# Reading a nanobody interface, one mutation at a time

The target is the Rieske domain-containing protein from an Acidiferrobacteraceae bacterium.

Target sequence: MTTELIHIANTTDIEPSGMFRAIINGHAYLVAHIDNEYYCTDDLCTHEDSSLYLGSLHGDCVSCTLHGSRFNLKTGEPLDEPAIEALKTYQVTQDGDKLLINPKPT

Starting nanobody, numbered sequentially along the chain: QVQLQESGGGLVQPGGSLRLSCAASGSVSSIVEMGWYRQAPGKQRELVAAIGYNGNAAYADSVKGRFTISRDNAKNTVYLQMNSLKPEDTAVYYCTAFIRGENRIYWGQGTQVTVSS

Here is the predicted structure of the unmutated complex.
């Protein structure tokens, strides 16, 4: 039996308070470096279907480019009314300089 | 599904210019972003530029000020104007598209750009 962890990024790919878009097997992931920890979500905004990587990160939250739909990247939860579908999130494990994810959403 | 057709690659001298084009067909109304990645021999694919359907664009630091991405929404076509080309820009350039609701990237076949004297 094998664990299905995926090498998504290296720690050097992502500056503190920065974001990195990784493309693995055609799937787009957003990795963020927040408060000395790494978080991973899907890259497409569930509200506008635009890339969150093209948006702006402020603290824990990313804004999409069109109407400012916001998501908390630690939890995937949308911040705006009415209720919007949450982003899928993925557990990140750091192994030295490597960042790995479980591709099964949390 | 979406199909992507690139054109415009070739051989150019340092300091020269090329313009890449990529036309999308198929389920084009679902496209929310188009862009370009490149891959040099022995390197990972890297983002060059991306543009959302509203015209917002992002560029890799290495190409800012030299490359310009644009799109023609009526033709579902994205363009990459590459000016002041350098030998380090030599790579296969891939057109990309993101599709609404799929969180999936589609790739073109790639076009070779070679910058050499």
């Amino acid at each position: 039996m094998t664990t299905e962890l995926i090498h998504i990024a290296n720690t050097t790919d992502i500056e503190p308070s920065g974001m990195f878009r990784a493309i693995i097997n055609g799937h787009a992931y957003l990795v963020a470096h927040i408060d000395n920890e790494y978080y991973c979500t899907d890259d497409l905004c569930t509200h506008e279907d635009s890339s969150l990587y093209l948006g702006s990160l402020h603290g824990d939250c990313v804004s999409c480019t069109l109407h400012g739909s916001r998501f908390n990247l630690k939890t995937g939860e949308p911040l705006d009314e009415p209720a919007i579908e949450a982003l899928k999130t993925y557990q990140v494990t750091q192994d030295g300089d490597k960042l790995l994810i479980n591709p099964k959403p949390t | 599904q979406v199909q992507l057709q690139e054109s415009g690659g070739g051989l150019v001298q340092p300091g020269g210019s090329l313009r890449l084009s990529c036309a999308a067909s198929g389920s084009v109304s679902s496209i929310v972003e188009m862009g370009w990645y490149r891959q040099a021999p022995g390197k990972q694919r890297e983002l060059v530029a991306a543009i959302g359907y509203n015209g917002n664009a992002a560029y890799a630091d290495s190409v800012k000020g030299r490359f310009t991405i644009s799109r023609d929404n009526a033709k579902n076509t994205v363009y990459l104007q590459m000016n002041s080309l350098k030998p380090e820009d030599t790579a296969v350039y891939y057109c990309t598209a993101f599709i609404r609701g799929e969180n999936r990237i589609y790739w073109g076949q790639g076009t070779q750009v070679t910058v050499s004297s």

The structures and the verdicts on binding are all computed from models; nothing here was measured.

## 1. Arg104→Lys

What happens when Arg104, in the binder's third CDR loop (CDR3), becomes lysine? The design is predicted to bind about as well as the start, which remains the current lead. Neither version gives a placement on the target reliable enough to read contacts from. Both side chains are long and positively charged, which may be why little changes.

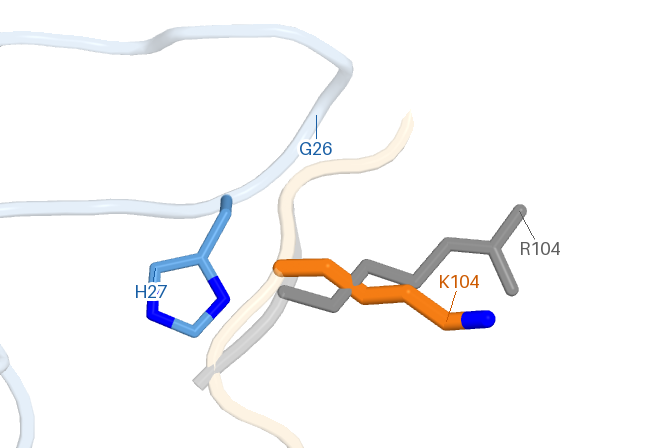
Close-up of the binder's Arg104→Lys, with the old side chain in gray, the new one in orange and the target's Gly26 and His27 in blue. Only one of the repeated predictions is pictured each time, with dashes for its possible hydrogen bonds; a bond that most other predictions lack is treated as absent in the text.

## 2. Val32→Lys

Val32 sits in CDR1. Does a long, charged side chain serve better there than a compact, greasy one? The mutation is predicted to weaken binding, so valine stays. With no dependable placement before or after, the contacts cannot say why.

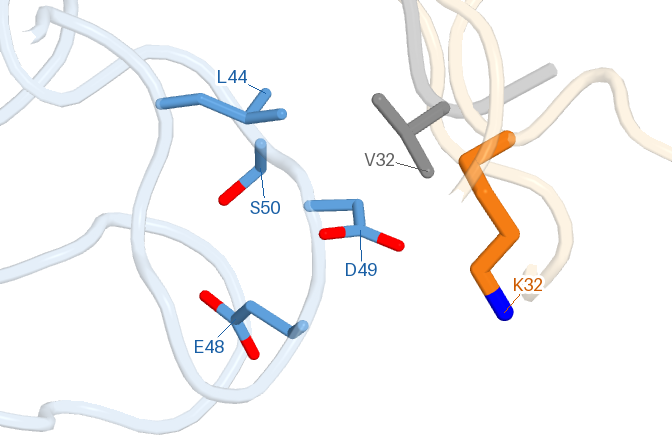
Close-up of the binder's Val32→Lys, drawn with the target's Leu44, Glu48, Asp49 and Ser50.

## 3. Arg100→Ser

Can a small, neutral serine stand in for Arg100 in CDR3? This is a poorer predicted binder than the current lead, which is kept. The mutation removes a positive charge and much of the side chain's length, and either loss could matter. The models do not settle on a placement that would show which target residues are involved.

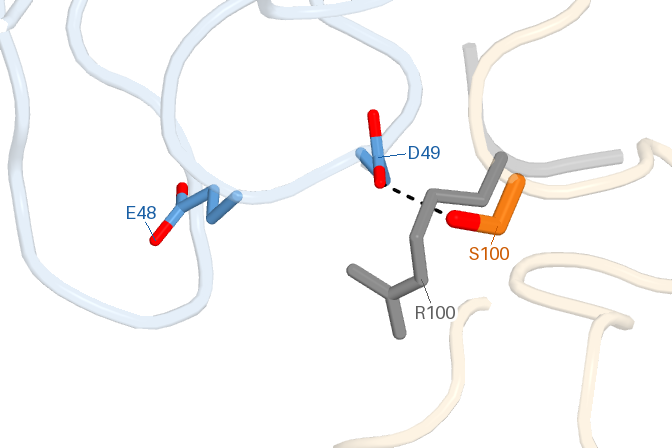
Close-up of the binder's Arg100→Ser, drawn with the target's Glu48 and Asp49.

## 4. Ala50→Glu

Ala50, in CDR2, has one of the smallest side chains. What if it becomes glutamate? The modelled interaction gets weaker, and alanine is retained. Glutamate is both larger and negatively charged, so one or both may be unwelcome here, but neither version has a trustworthy set of contacts to test that idea.

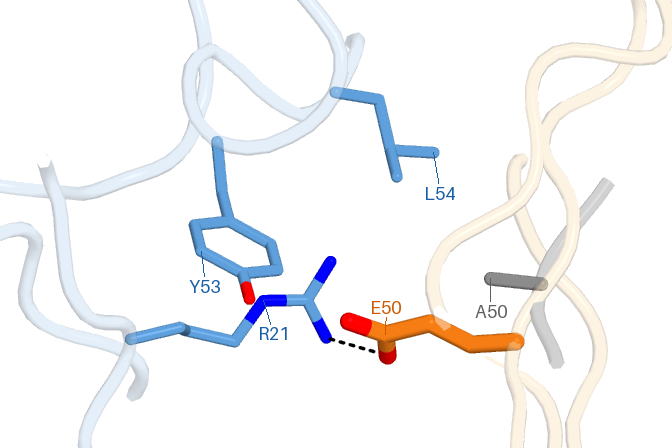
Close-up of the binder's Ala50→Glu, drawn with the target's Arg21, Tyr53 and Leu54.

## 5. Ile105→Phe

Is there any gain in swapping Ile105, near the end of CDR3, for a larger aromatic residue? Predicted binding is about the same, and the current lead does not change. The isoleucine version has no reliable placement. The phenylalanine version does: Phe105 lies against the target's Arg21, Ile23 and Gly26, and its backbone hydrogen-bonds to the backbone of Gly26. Both side chains are apolar, which may be why either is tolerated.

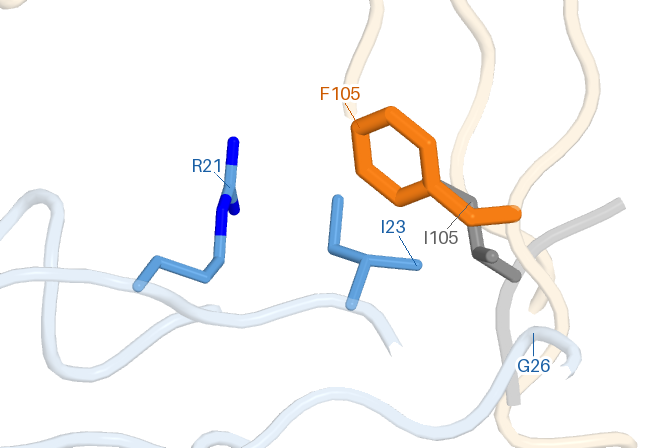
Close-up of the binder's Ile105→Phe, drawn with the target's Arg21, Ile23 and Gly26.

## 6. Arg100→Lys

Serine was a poorer choice at position 100. Does lysine, which keeps the positive charge, do any better? It is predicted to match the current lead without improving on it, so Arg100 stays. No dependable contacts are available for either residue, but the result fits the idea that positive charge is useful at this position.

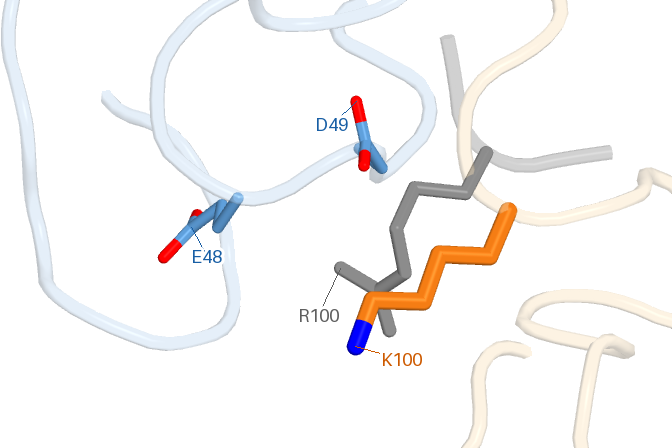
Close-up of the binder's Arg100→Lys, drawn with the target's Glu48 and Asp49.

## 7. Arg100→Leu

And if position 100 keeps some bulk but loses its charge? Leucine is predicted to weaken binding, and arginine is kept once more. The placement is again too uncertain to read. Still, serine and leucine both lack the charge and both do worse, while lysine keeps it and holds level, so charge is a reasonable inference.

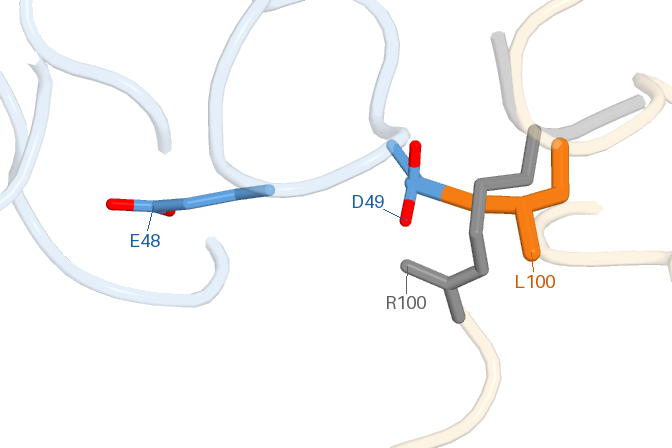
Close-up of the binder's Arg100→Leu, drawn with the target's Glu48 and Asp49.

## 8. Asn103→Glu

Asn103 is a neutral, polar residue in CDR3. How does a negative charge fare in its place? The design is a poorer predicted binder, and asparagine stays. The added negative charge may be what hurts, though without a reliable placement no target residue can be named as the cause.

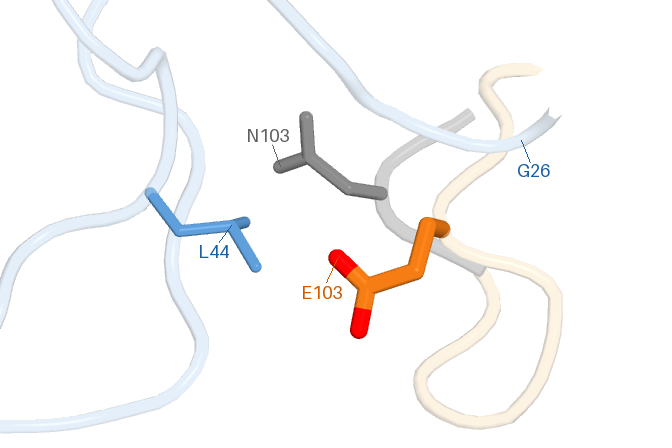
Close-up of the binder's Asn103→Glu, with the old binder laid onto the new pose and the target's Gly26 and Leu44 drawn.

## 9. Ala50→His

Would histidine, bulky and polar but not acidic, suit position 50 better than glutamate did? The modelled interaction is again weaker than the current lead's, and Ala50 remains. Contacts cannot be read for either version. Both replacements are larger and more polar than alanine, so a small, apolar residue may be what fits.

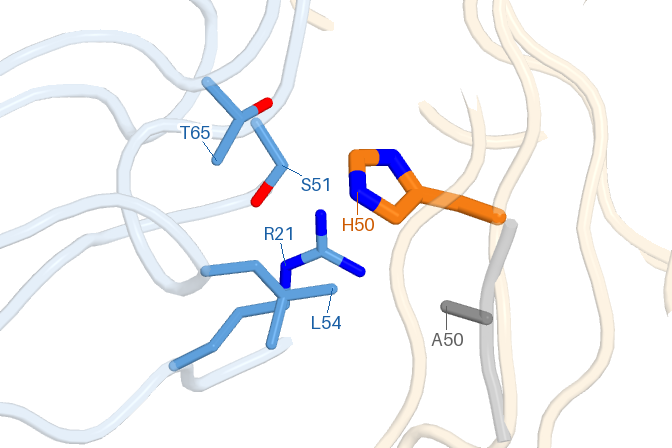
Close-up of the binder's Ala50→His, drawn with the target's Arg21, Ser51, Leu54 and Thr65.

## 10. Val28→Gly

What does CDR1 gain or lose when Val28 gives up its side chain altogether? The mutation is predicted to strengthen binding, and the design becomes the current lead, so Gly28 is carried forward. The valine version had no reliable placement, and Gly28 itself makes no lasting contact with the target. Any benefit is therefore probably indirect, and the contacts do not explain it.

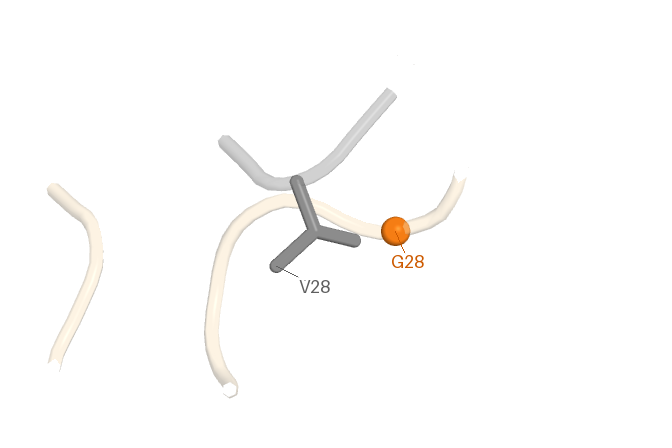
Close-up of the binder's Val28→Gly, where no target residue is close enough to be drawn.

## 11. Ile105→Gln

With Gly28 in place, can position 105 accept a polar side chain? Predicted binding becomes much weaker, and isoleucine is kept. In the current lead, Ile105 rests against the target's Ile23 and Gly26, and its backbone hydrogen-bonds to the backbone of Gly26. With glutamine, the models no longer find a dependable placement. A polar side chain is probably a poor partner for the apolar Ile23.

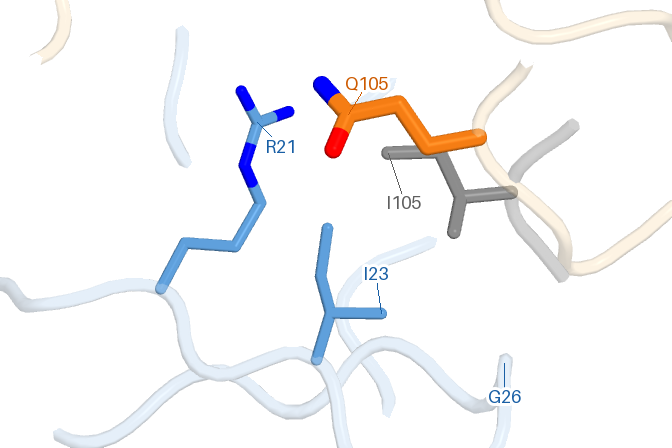
Close-up of the binder's Ile105→Gln, drawn with the target's Arg21, Ile23 and Gly26.

## 12. Gly101→Ser

Gly101 has no side chain, and serine adds only a small one. Is there room in CDR3? The design is a far poorer predicted binder, and glycine stays. Gly101 only grazes the target's Leu44, so little contact was at stake directly, yet the reliable placement is lost with serine. Even a small increase in size may be too much here.

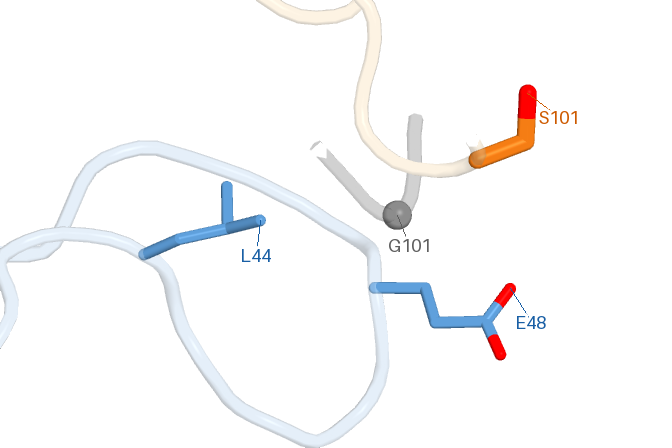
Close-up of the binder's Gly101→Ser, with the variant laid onto the earlier design's pose and the target's Leu44 and Glu48 drawn.

## 13. Asn103→Arg

Glutamate did poorly at position 103. What about the opposite charge? Arginine is predicted to strengthen binding, and Arg103 joins Gly28 in the current lead.

Asn103 had hydrogen-bonded to the target's His27 and Asp42 and to the backbone of Ala28, and it had lain against several residues nearby. Arg103 gives up much of that for salt bridges to Asp42 and Asp49, while touching Leu44 and Asp49. Its positive charge facing two acids is the likely advantage. Elsewhere, Arg100 gains a salt bridge to Glu48, Phe98 reaches Leu44, and the backbone of Gly101 hydrogen-bonds to Asp49, while Val32 loses its contact with Asp49.

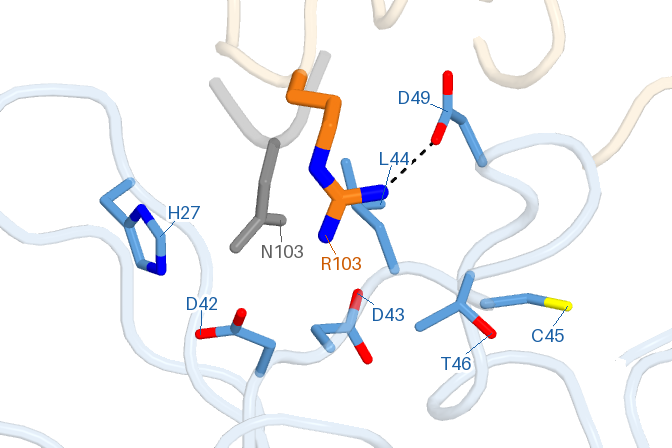
Close-up of the binder's Asn103→Arg, drawn with the target's His27, Asp42, Asp43, Leu44, Cys45, Thr46 and Asp49.

## 14. Ile105→Leu

Leucine is as greasy as isoleucine and the same size, only branched differently. Does the difference matter at position 105? The modelled interaction gets weaker, and isoleucine holds its place. Leu105 still meets the target's Ile23 and keeps the backbone-to-backbone hydrogen bond with Gly26, but it no longer lies against Gly26. That lost contact may account for the drop.

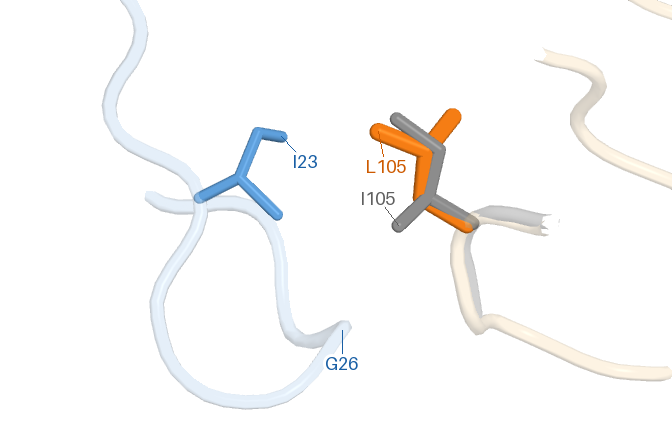
Close-up of the binder's Ile105→Leu, drawn with the target's Ile23 and Gly26.

## 15. Asn56→Tyr

Does a large aromatic ring at position 56, in CDR2, find more to hold than asparagine does? No real change is predicted, so Asn56 stays. Both residues lie against the target's Thr65, and the extra size of tyrosine brings no new partner.

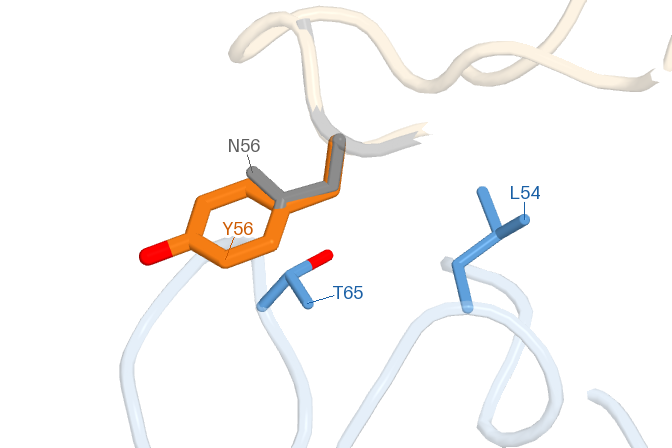
Close-up of the binder's Asn56→Tyr, drawn with the target's Leu54 and Thr65.

## 16. Val32→Pro

Lysine did not help at position 32. Can proline, which is apolar like valine, take over? It is predicted to weaken binding a great deal, and the current lead is unchanged.

Val32 only grazes the target's Glu48 and Asp49, and Pro32 grazes Asp49 alone. Further off, Arg103 and Ile105 lose their packing against Asp49 and Gly26, while Glu33 gains a hydrogen bond to Ser51 and Arg100 gains one to the backbone of Glu48. These mixed changes do not clearly explain so large a drop.

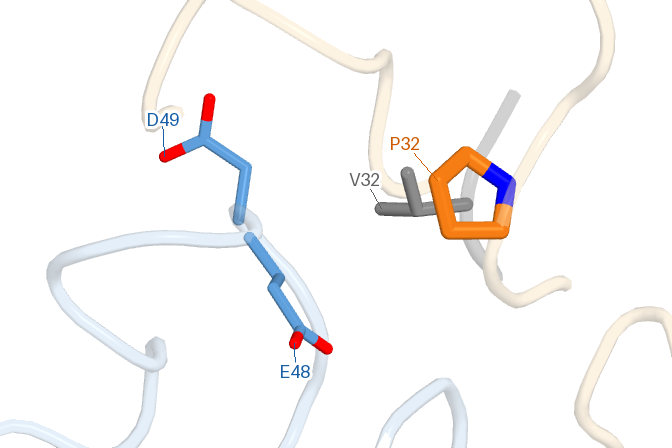
Close-up of the binder's Val32→Pro, drawn with the target's Glu48 and Asp49.

## 17. Gly101→Arg

Gly101 lies close to an acid on the target, Asp49. Might a positive charge here pay off, as it did at position 103? It does not: this is a far poorer predicted binder, and glycine is kept. The backbone of Gly101 hydrogen-bonds to Asp49, and with arginine no dependable placement remains. Serine failed to help here too, so added size is the likelier problem, whatever the charge.

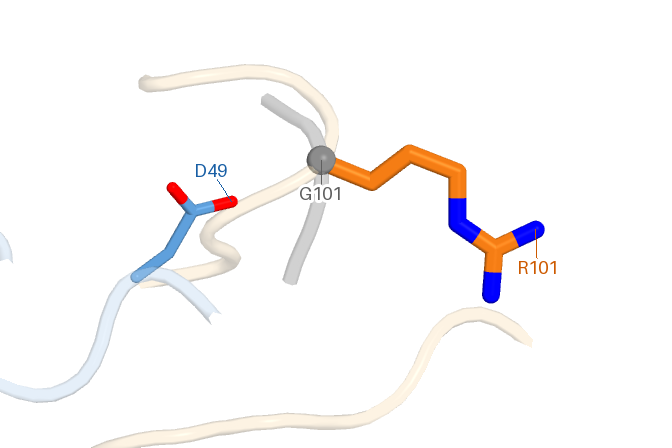
Close-up of the binder's Gly101→Arg, with the variant laid onto the earlier design's pose and the target's Asp49 drawn.

## 18. Gly52→Glu

Gly52, in CDR2, barely meets the target's Leu54. What can a longer, acidic side chain do from there? The mutation is predicted to strengthen binding by a large margin, and Glu52 enters the current lead.

Glu52 hydrogen-bonds to the target's Ser50 and Thr65 and lies against Leu54 and Leu66. Its length and polarity plausibly let it reach partners that glycine could not. Around it, Tyr37 gains a hydrogen bond to Arg21, Ala50 meets Leu54, and the binder's Asn54 meets Leu66, while Arg103 loses its packing against Asp49.

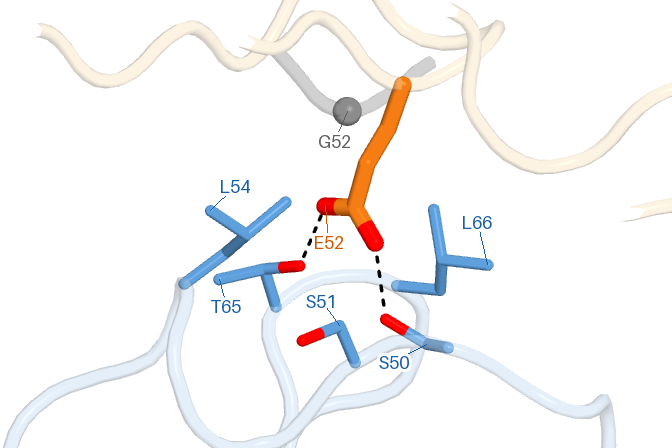
Close-up of the binder's Gly52→Glu, drawn with the target's Ser50, Ser51, Leu54, Thr65 and Leu66.

## The overall best design

The best design is the last lead, Val28→Gly/Gly52→Glu/Asn103→Arg, which is predicted to bind far better than the start.

Final nanobody: QVQLQESGGGLVQPGGSLRLSCAASGSGSSIVEMGWYRQAPGKQRELVAAIEYNGNAAYADSVKGRFTISRDNAKNTVYLQMNSLKPEDTAVYYCTAFIRGERRIYWGQGTQVTVSS

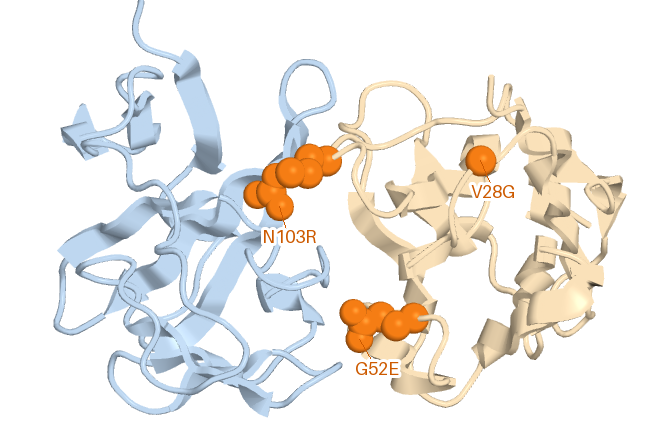
The whole final complex, with the target in pale blue, the binder in pale orange and the side chains that differ from the start shown as orange spheres.

## What this target wants from a binder

The predictions favor positive charge in CDR3 facing the target's acids. Arg103 pairs with Asp42 and Asp49, and Arg100 with Glu48. At position 103 glutamate is unfavorable; at position 100 lysine is acceptable, but uncharged serine and leucine are not.

Position 105 calls for an apolar side chain against Ile23 and Gly26. Isoleucine is the safest choice. Phenylalanine held level in the starting design, leucine is poorer, and glutamine is much worse.

Position 101 should stay glycine, since both side chains tried there cost a great deal. Position 50 favors small alanine, now against Leu54, over glutamate or histidine. In the same loop, Glu52 suits a patch that offers both polar partners, Ser50 and Thr65, and greasy ones, Leu54 and Leu66. Asn56 also contacts Thr65, and tyrosine does equally well there.

Two lessons from CDR1 are less well explained. Valine is preferred to lysine or proline at position 32, and glycine to valine at position 28, but the contacts do not show why.

Other modelled contacts look useful but were never varied: Glu33 forms a salt bridge with Arg21, Phe98 lies against Arg21, Ala28 and Leu44, and Trp107 meets Ile23. Their importance is inferred from the final model alone.